Mutating a nanobody against an archaeal SBDS domain protein

The target is the ribosome maturation protein SDO1/SBDS C-terminal domain-containing protein from Archaea.

Target sequence: MIPLSFEPIRIAFRIPAEAYGGAGKLLRKYMDKEEWLSNGDWACIIECPPGYASSLIGKVNGITNKAEIKEL

Starting nanobody, numbered sequentially rather than by an antibody scheme: QVQLVESGGGLVQAGGSLRLSCAASRRTSSIEEMAWFRQAPGKEREFVAKIDVDSGEKTYGDSVKGRFTISRDKGKNTVYLQMDSLKPEDTAVYYCAANVFKDIGDGASDYLYWGQGTQVTVSS

This is the structural model for those sequences.
């Protein structure tokens, strides 16, 4: 028996508007919620398998060095 | 998933007081700010107050400054809104909201987590 659940993890991203095209395309597949913030940044929360987190974070950091990223 | 549950709403006479509570479930350590908004019938949601969960720093909307006080209970992951000197124009559904980032604005679009709301009715 497997004691592990198939619990996904959640990651919050705050992305500058100029990087939305690349980051949005990348993250859309995992999207739980998103909002355009009043300062123009795009914020989202994704849900993904635990093993995907470092790859997705790395790809976002490859698109912009100004993302704020927080594992929830 | 963060869940926010408001309580404490009700009917009160003008000049009276009410205290609202908002309890945050699971992963409250990821929450940076908690806020109260309100929405009267036919109006957009209006910012009421927010508090930085760690520092306790507070911000108020102009219409409630001096009458409402936001506070927190660190041990219970609960935020409160003490509403004094209530007026009929304070009648609204009051919503708890939460942010996981700091330095976000005071608009409803700046908040990703929302409670279901609690009704406050102030009679004249």
């Amino acid at each position: 028996m497997i004691p592990l659940s198939f619990e996904p993890i959640r990651i919050a991203f705050r992305i500058p508007a100029e990087a939305y095209g690349g980051a949005g395309k990348l993250l859309r597949k995992y999207m739980d919620k998103e909002e355009w913030l009043s300062n123009g940044d795009w914020a989202c929360i994704i849900e993904c398998p635990p093993g995907y987190a470092s790859s997705l974070i790395g790809k976002v950091n490859g698109i912009t060095n100004k993302a704020e990223i927080k594992e929830l | 998933q963060v869940q926010l549950v408001e309580s404490g709403g009700g009917l009160v006479q003008a000049g009276g007081s009410l205290r609202l509570s908002c309890a945050a479930s699971r992963r409250t350590s990821s929450i940076e700010e908690m806020a109260w908004f309100r929405q009267a019938p036919g109006k957009e949601r209006e910012f009421v107050a927010k508090i930085d969960v760690d520092s306790g720093e507070k911000t108020y909307g102009d219409s409630v400054k001096g009458r409402f006080t936001i506070s927190r209970d660190k041990g219970k992951n609960t935020v409160y809104l003490q509403m004094d000197s209530l007026k009929p124009e304070d009648t609204a559904v009051y919503y708890c909201a939460a942010n996981v980032f700091k330095d976000i604005g005071d608009g409803a679009s700046d908040y990703l987590y929302w409670g279901q709301g609690t009704q406050v009715t102030v009679s004249s």

All structures and binding changes here come from computer prediction, and none is measured at the bench.

The first variant changes Ser109 to Asn in the nanobody's CDR3, where the serine only grazes target Glu35, Trp36 and Leu37. The mutation is predicted to strengthen binding, and this variant becomes the parent. Asn109 makes a hydrogen bond to the backbone of target Trp36, while binder Arg27 loses its bond to the backbone of target Leu72. The longer amide probably reaches a strand that serine cannot.

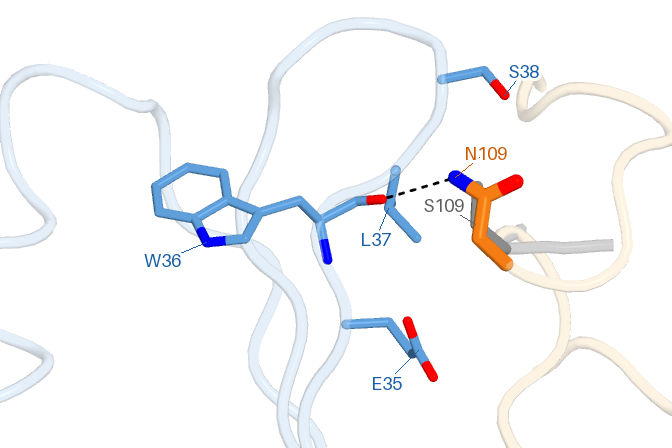
Ser109 to Asn beside target Glu35 to Ser38, with the old side chain gray, the new one orange and target residues blue. Only one of the repeated predictions is pictured each time, with dashes for its possible hydrogen bonds; the discussion ignores those that don't recur across predictions.

Asp106 to Thr alters a CDR3 residue with no lasting target contact. Binding is predicted to strengthen, so the mutation is kept. Thr106 also stays off the target, but binder Tyr113 now rests against target Lys33. The effect may be indirect, through the shape or charge of the loop.

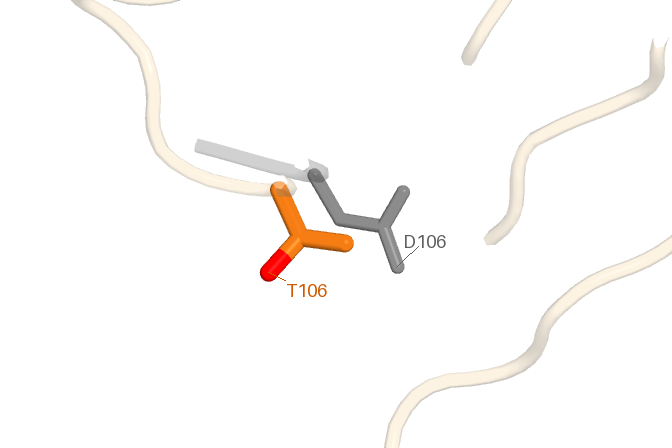
Asp106 to Thr, with no target residue near enough to draw.

In CDR2, Val53 to Leu enlarges a side chain that does not engage the target. Predicted binding is essentially unchanged, and the parent keeps valine. Leucine finds no partner either, which probably explains the indifference.

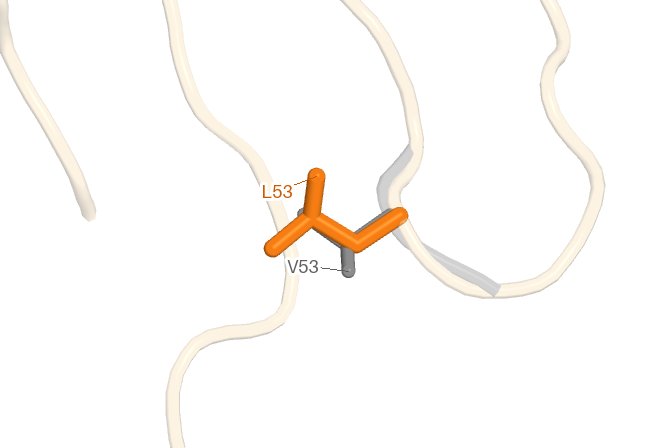
Val53 to Leu, with no target residue in range.

Lys102 to Arg changes a CDR3 residue whose backbone hydrogen-bonds to target Arg14. This is predicted to strengthen binding and is carried forward. The backbone bond persists, and the backbone of binder Asp103 now bonds to Arg14 too. Binder Phe101 also gains packing against target Ala43 and Lys70. Arginine adds no contact of its own, so it may help by settling its neighbours against the target.

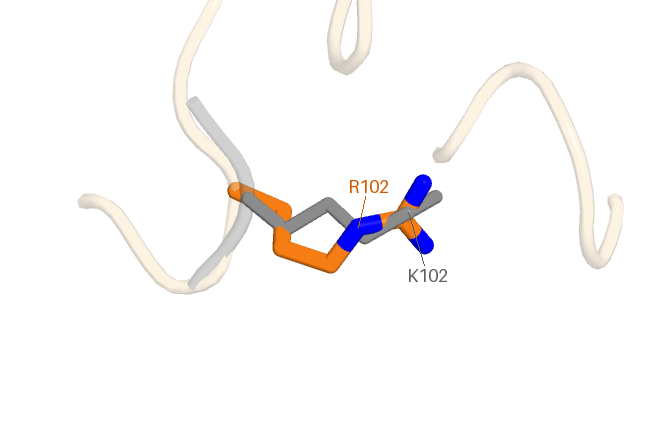
Lys102 to Arg, with no target residue close enough to show.

Asp110 to Tyr replaces a CDR3 residue that sits against target Ser38, in a loop, and hydrogen-bonds to both its side chain and backbone. The variant is predicted to weaken binding greatly and is dropped. Tyrosine lies against target Trp36, Leu37 and Ser38 without those bonds. Binder Ile104 gains contact with Leu37, but binder Ser30, Asp103 and Asn109 lose their hydrogen bonds to the target. Added packing apparently cannot replace the precise polar fit of aspartate.

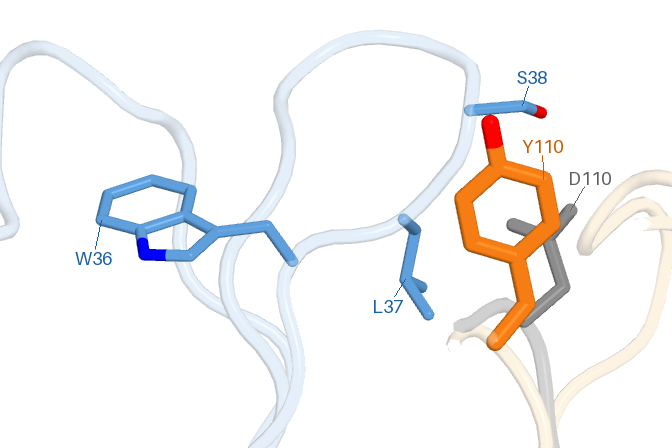
Asp110 to Tyr beside target Trp36, Leu37 and Ser38.

The next variant combines Gly105 to Ser with Asn109 to Glu in CDR3. The glycine brushes target Ser38, and the asparagine bonds to the backbone of target Trp36. Together they are predicted to weaken binding sharply, and neither is kept. No reliable bound arrangement emerges. Glutamate lacks the hydrogen-bond donor of asparagine and serine restricts the backbone more than glycine, so either could be responsible.

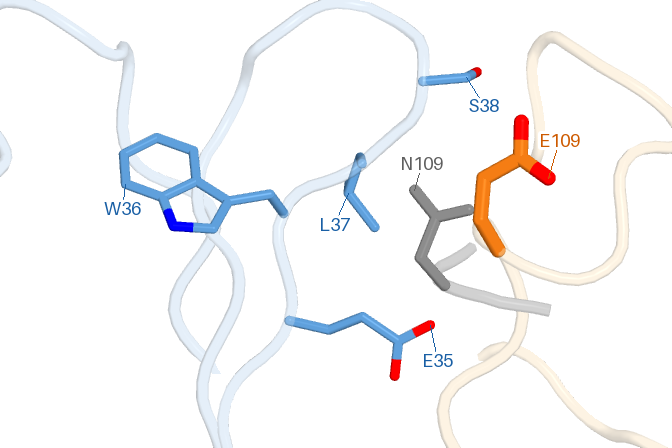
Asn109 to Glu beside target Glu35, Trp36, Leu37 and Ser38.

In the nanobody's CDR1, Glu33 to Ile and Met34 to Thr come together, at positions without stable target contact. The pair is predicted to strengthen binding, and both enter the parent. Neither new residue engages the target, so the contacts do not explain the gain, and neither mutation can be credited alone.

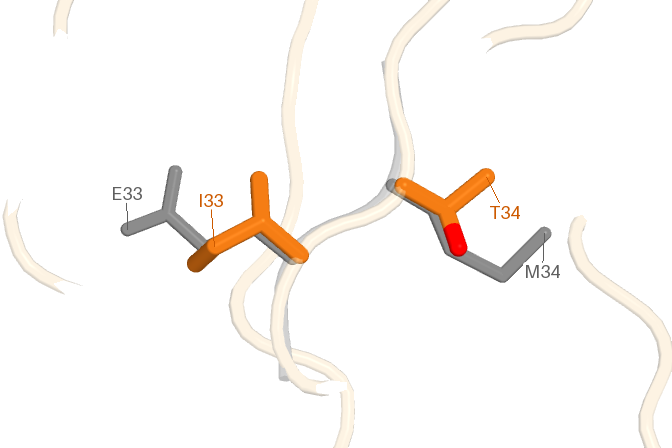
Glu33 to Ile and Met34 to Thr, with no target residue near enough to draw.

Glu32 to Met changes the CDR1 residue that forms a salt bridge with target Lys70. Predicted binding stays about level, and the parent stands. Methionine only skims Lys70, suggesting that the salt bridge contributes little overall, as is common for charge pairs that compete with water.

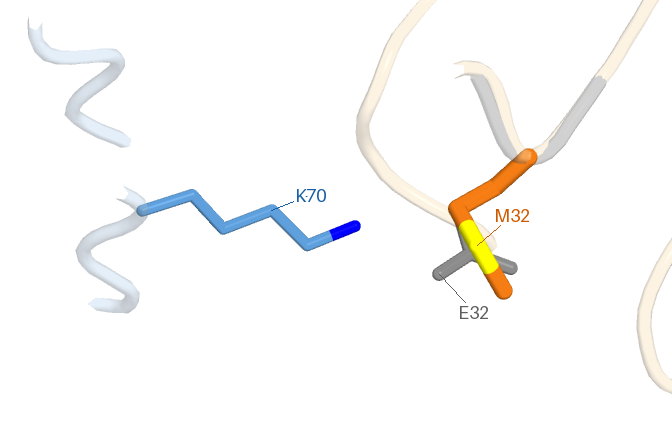
Glu32 to Met beside target Lys70.

Asp110 to Phe puts an aromatic ring in place of the binder carboxylate that bonds to target Ser38. Binding is predicted to weaken greatly, and aspartate stays. The model cannot place this variant on the target with confidence. The phenylalanine side chain is bulky and has no hydrogen-bonding group, which probably suits this polar loop poorly.

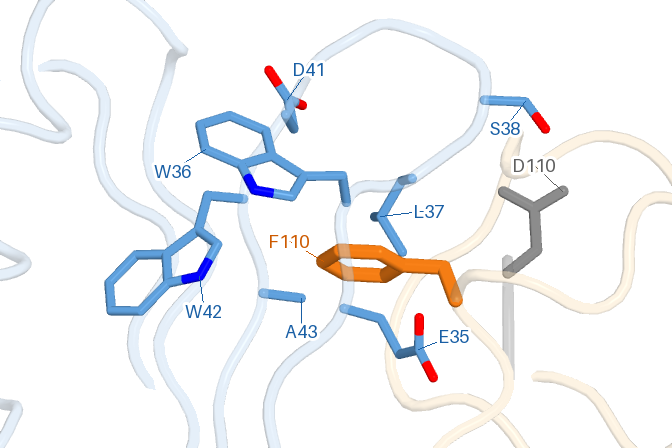
Asp110 to Phe, overlaid on the parent's pose, near target Glu35 to Ser38 and Asp41 to Ala43.

Asp110 to Glu lengthens the same partner of target Ser38 by one carbon while preserving its charge. It is predicted to weaken binding by a wide margin and is set aside. Glutamate keeps the Ser38 bonds and, along with binder Ile104, leans on target Leu37. However, binder Asn109 loses its bond to target Trp36, and binder Val100 comes off target Leu72. Accommodating the longer side chain probably shifts the rest of CDR3.

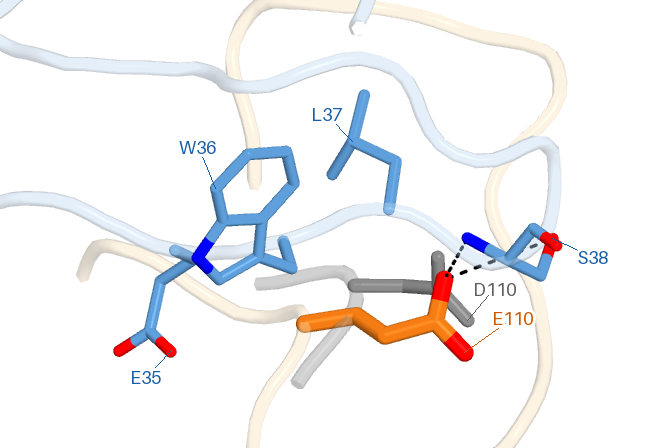
Asp110 to Glu beside target Glu35, Trp36, Leu37 and Ser38.

Leu112 to Ala shortens a CDR3 side chain lying across the target strand residues Glu34, Glu35, Ala43 and Ile45. A large weakening of binding is predicted, so leucine remains. Ala112 makes a backbone hydrogen bond to target Lys33 but loses the packing. Binder Phe101 also loses contact with target Ala43 and Lys70, as does binder Tyr113 with Lys33. Leucine likely covers a hydrophobic patch and helps seat these aromatic residues.

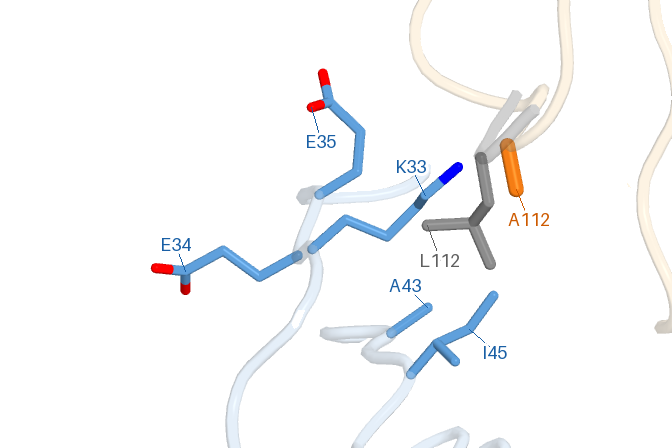
Leu112 to Ala among target Lys33, Glu34, Glu35, Ala43 and Ile45.

Asp110 to Thr offers target Ser38 a small, neutral, polar side chain in place of its carboxylate partner. The mutation is predicted to weaken binding severely and is not kept. There is no dependable pose to inspect. Taken with tyrosine, phenylalanine and glutamate, the result suggests that this position needs both the carboxylate and the short reach of aspartate.

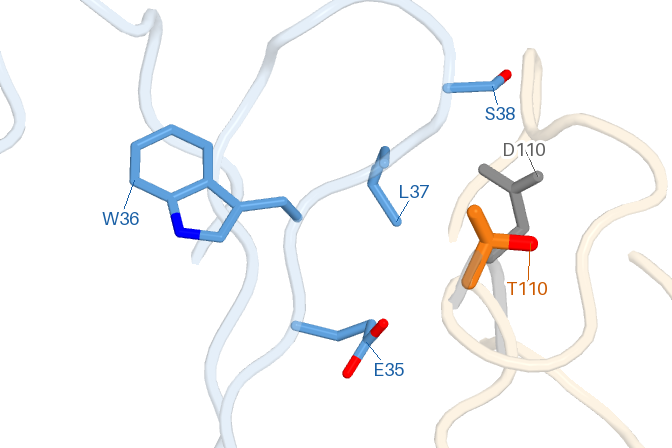
Asp110 to Thr beside target Glu35, Trp36, Leu37 and Ser38.

Tyr111 to Pro changes a CDR3 residue in only glancing contact with target Glu35. Predicted binding weakens sharply, and the parent is retained. The variant's placement is uncertain. Proline restricts the backbone and removes its amide hydrogen, which could distort the stretch that presents binder Asp110 and Leu112.

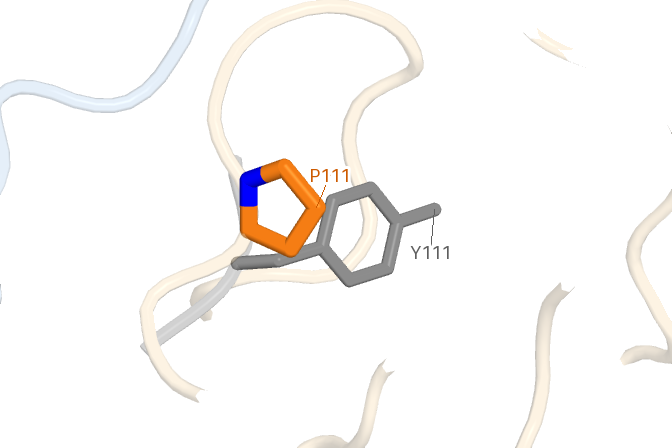
Tyr111 to Pro, overlaid on the parent's pose, with no target residue in range.

Phe101 to Gln replaces the CDR3 ring nestled among target Ala12, Phe13, Arg14, Ala43, Glu68 and Lys70. This variant is predicted to weaken binding greatly and is discarded. It yields no trustworthy complex. The small alanines and the carbon stems of the charged residues probably form a seat for a flat hydrophobic ring, which flexible, polar glutamine would fill poorly.

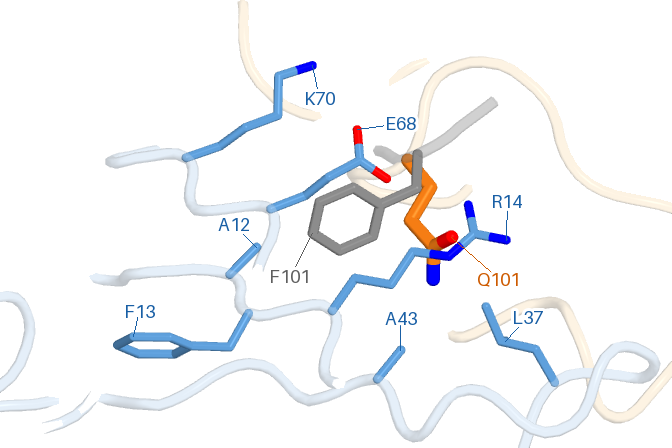
Phe101 to Gln, overlaid on the parent's pose, with target residues including Ala12, Phe13, Arg14 and Lys70.

Gly107 to Thr adds a branched side chain where CDR3 lightly meets target Ser38. Binding is predicted to stay much the same, and glycine is retained. Threonine makes similarly faint contact with Ser38, so there seems to be room here but little for it to gain.

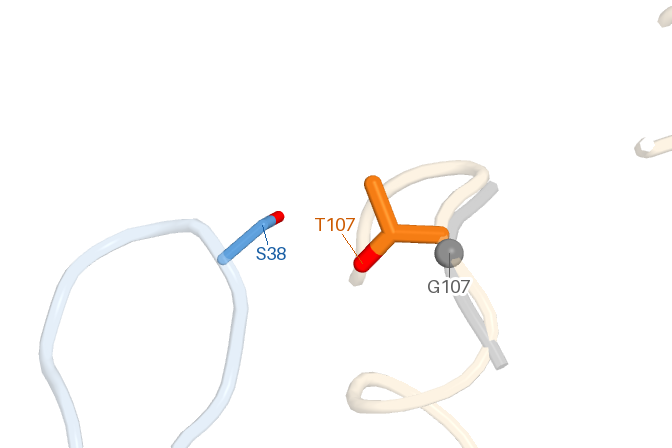
Gly107 to Thr beside target Ser38.

Phe101 to Ile is paired with Tyr111 to Arg. In the parent, the phenylalanine occupies the site around target Ala12 and Phe13, and the tyrosine grazes target Glu35. The combination is predicted to weaken binding heavily and is dropped. No pose is reliable enough to give contacts. Loss of the Phe101 ring would fit the glutamine result, but the arginine may also contribute.

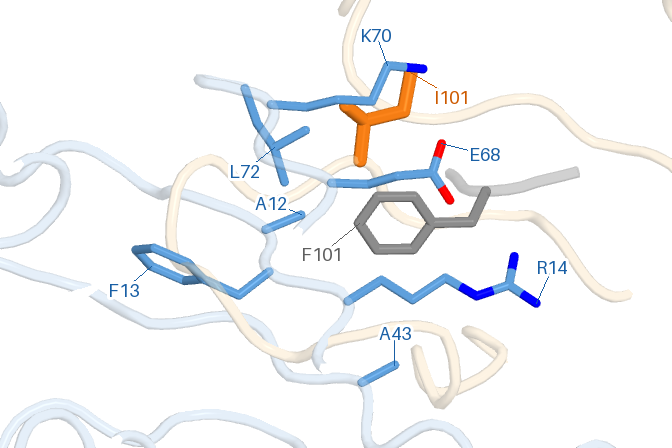
Phe101 to Ile, overlaid on the parent's pose, with target residues including Ala12, Phe13, Arg14 and Lys70.

Asn109 to Ile exchanges the binder amide that bonds to the backbone of target Trp36 for a hydrocarbon. Binding is predicted to weaken greatly, so asparagine stays. Isoleucine only brushes target Glu35 through Ser38. Binder Leu112 gains a backbone bond to target Lys33 but leaves Glu34, and binder Tyr113 loses its packing against target Lys33 and Ile45. As the comparison with serine suggests, the amide's hydrogen bond probably anchors this part of CDR3.

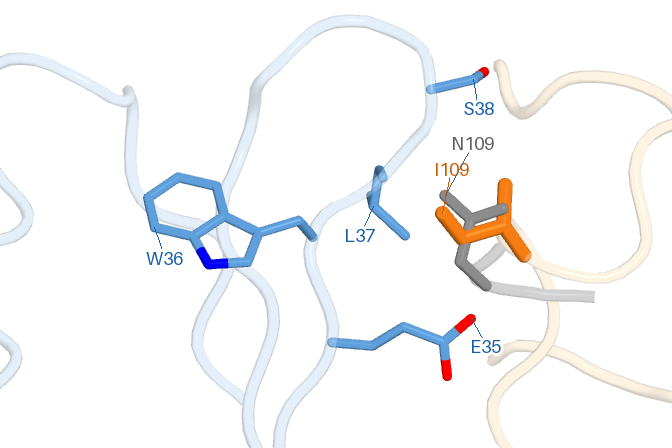
Asn109 to Ile beside target Glu35, Trp36, Leu37 and Ser38.

Asp103 to Ser changes a CDR3 residue whose backbone bonds to target Arg14. The prediction is much weaker binding, and the mutation is not adopted. Ser103 has no persistent target contact, and binder Phe101 loses touch with target Ala43. Although the lost bond belongs to the backbone, the aspartate side chain may support it by shaping the loop or attracting the positive Arg14.

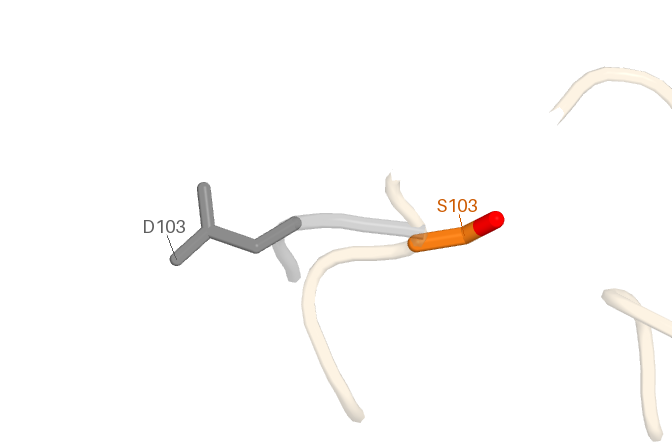
Asp103 to Ser, with no target residue close enough to show.

Leu112 to Ile moves the branch point of the binder side chain that covers target Glu34, Glu35, Ala43 and Ile45. This is predicted to weaken binding, and leucine is kept. Isoleucine holds on to Ile45 and meets target Lys33, but loses the rest. The penalty is smaller than with alanine, suggesting that hydrophobic bulk helps and that leucine's shape matters too.

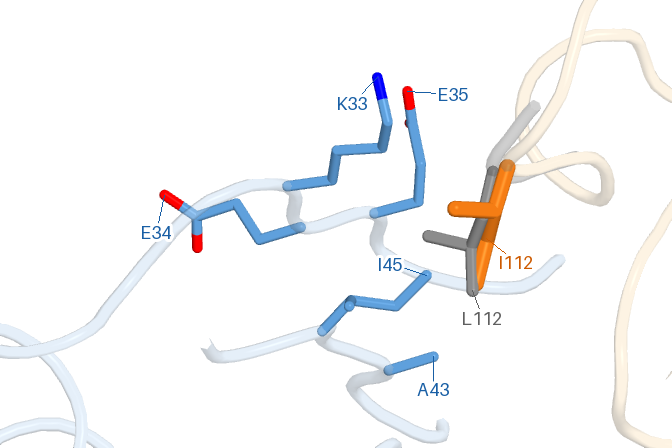
Leu112 to Ile among target Lys33, Glu34, Glu35, Ala43 and Ile45.

The best design carries Glu33 to Ile, Met34 to Thr, Lys102 to Arg, Asp106 to Thr and Ser109 to Asn. It is predicted to bind much more strongly than the starting nanobody, with a confidently modelled interface.

Final sequence: QVQLVESGGGLVQAGGSLRLSCAASRRTSSIEITAWFRQAPGKEREFVAKIDVDSGEKTYGDSVKGRFTISRDKGKNTVYLQMDSLKPEDTAVYYCAANVFRDIGTGANDYLYWGQGTQVTVSS

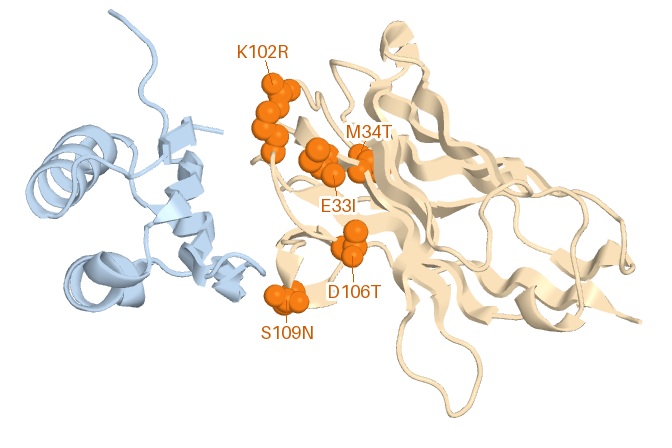
The final complex, with the target pale blue, the binder pale orange and side chains that differ from the start as orange spheres.

Against this target, the predictions favor a CDR3 that combines hydrophobic packing on the strands with closely fitted hydrogen bonds. Binder position 101 prefers phenylalanine for the site around target Ala12, Phe13 and Arg14. Position 112 prefers leucine over target Ala43 and Ile45, with binder Tyr113 alongside. The favored polar anchors are asparagine at 109, for the backbone of target Trp36, and aspartate at 110, for target Ser38. The binder backbone holds target Lys70 through Ser30 and Val100, and target Arg14 through positions 102 and 103, where arginine and aspartate respectively do best. Away from the contacts, binder Thr106 and the pair Ile33 and Thr34 are also favored.

The predictions argue against resizing or neutralizing the binder's Asp110, making 109 hydrophobic, removing the ring at 101, shrinking or rebranching Leu112, and placing serine at 103 or proline at 111. Positions 32, 53 and 107 tolerate the substitutions tried, without predicted gain.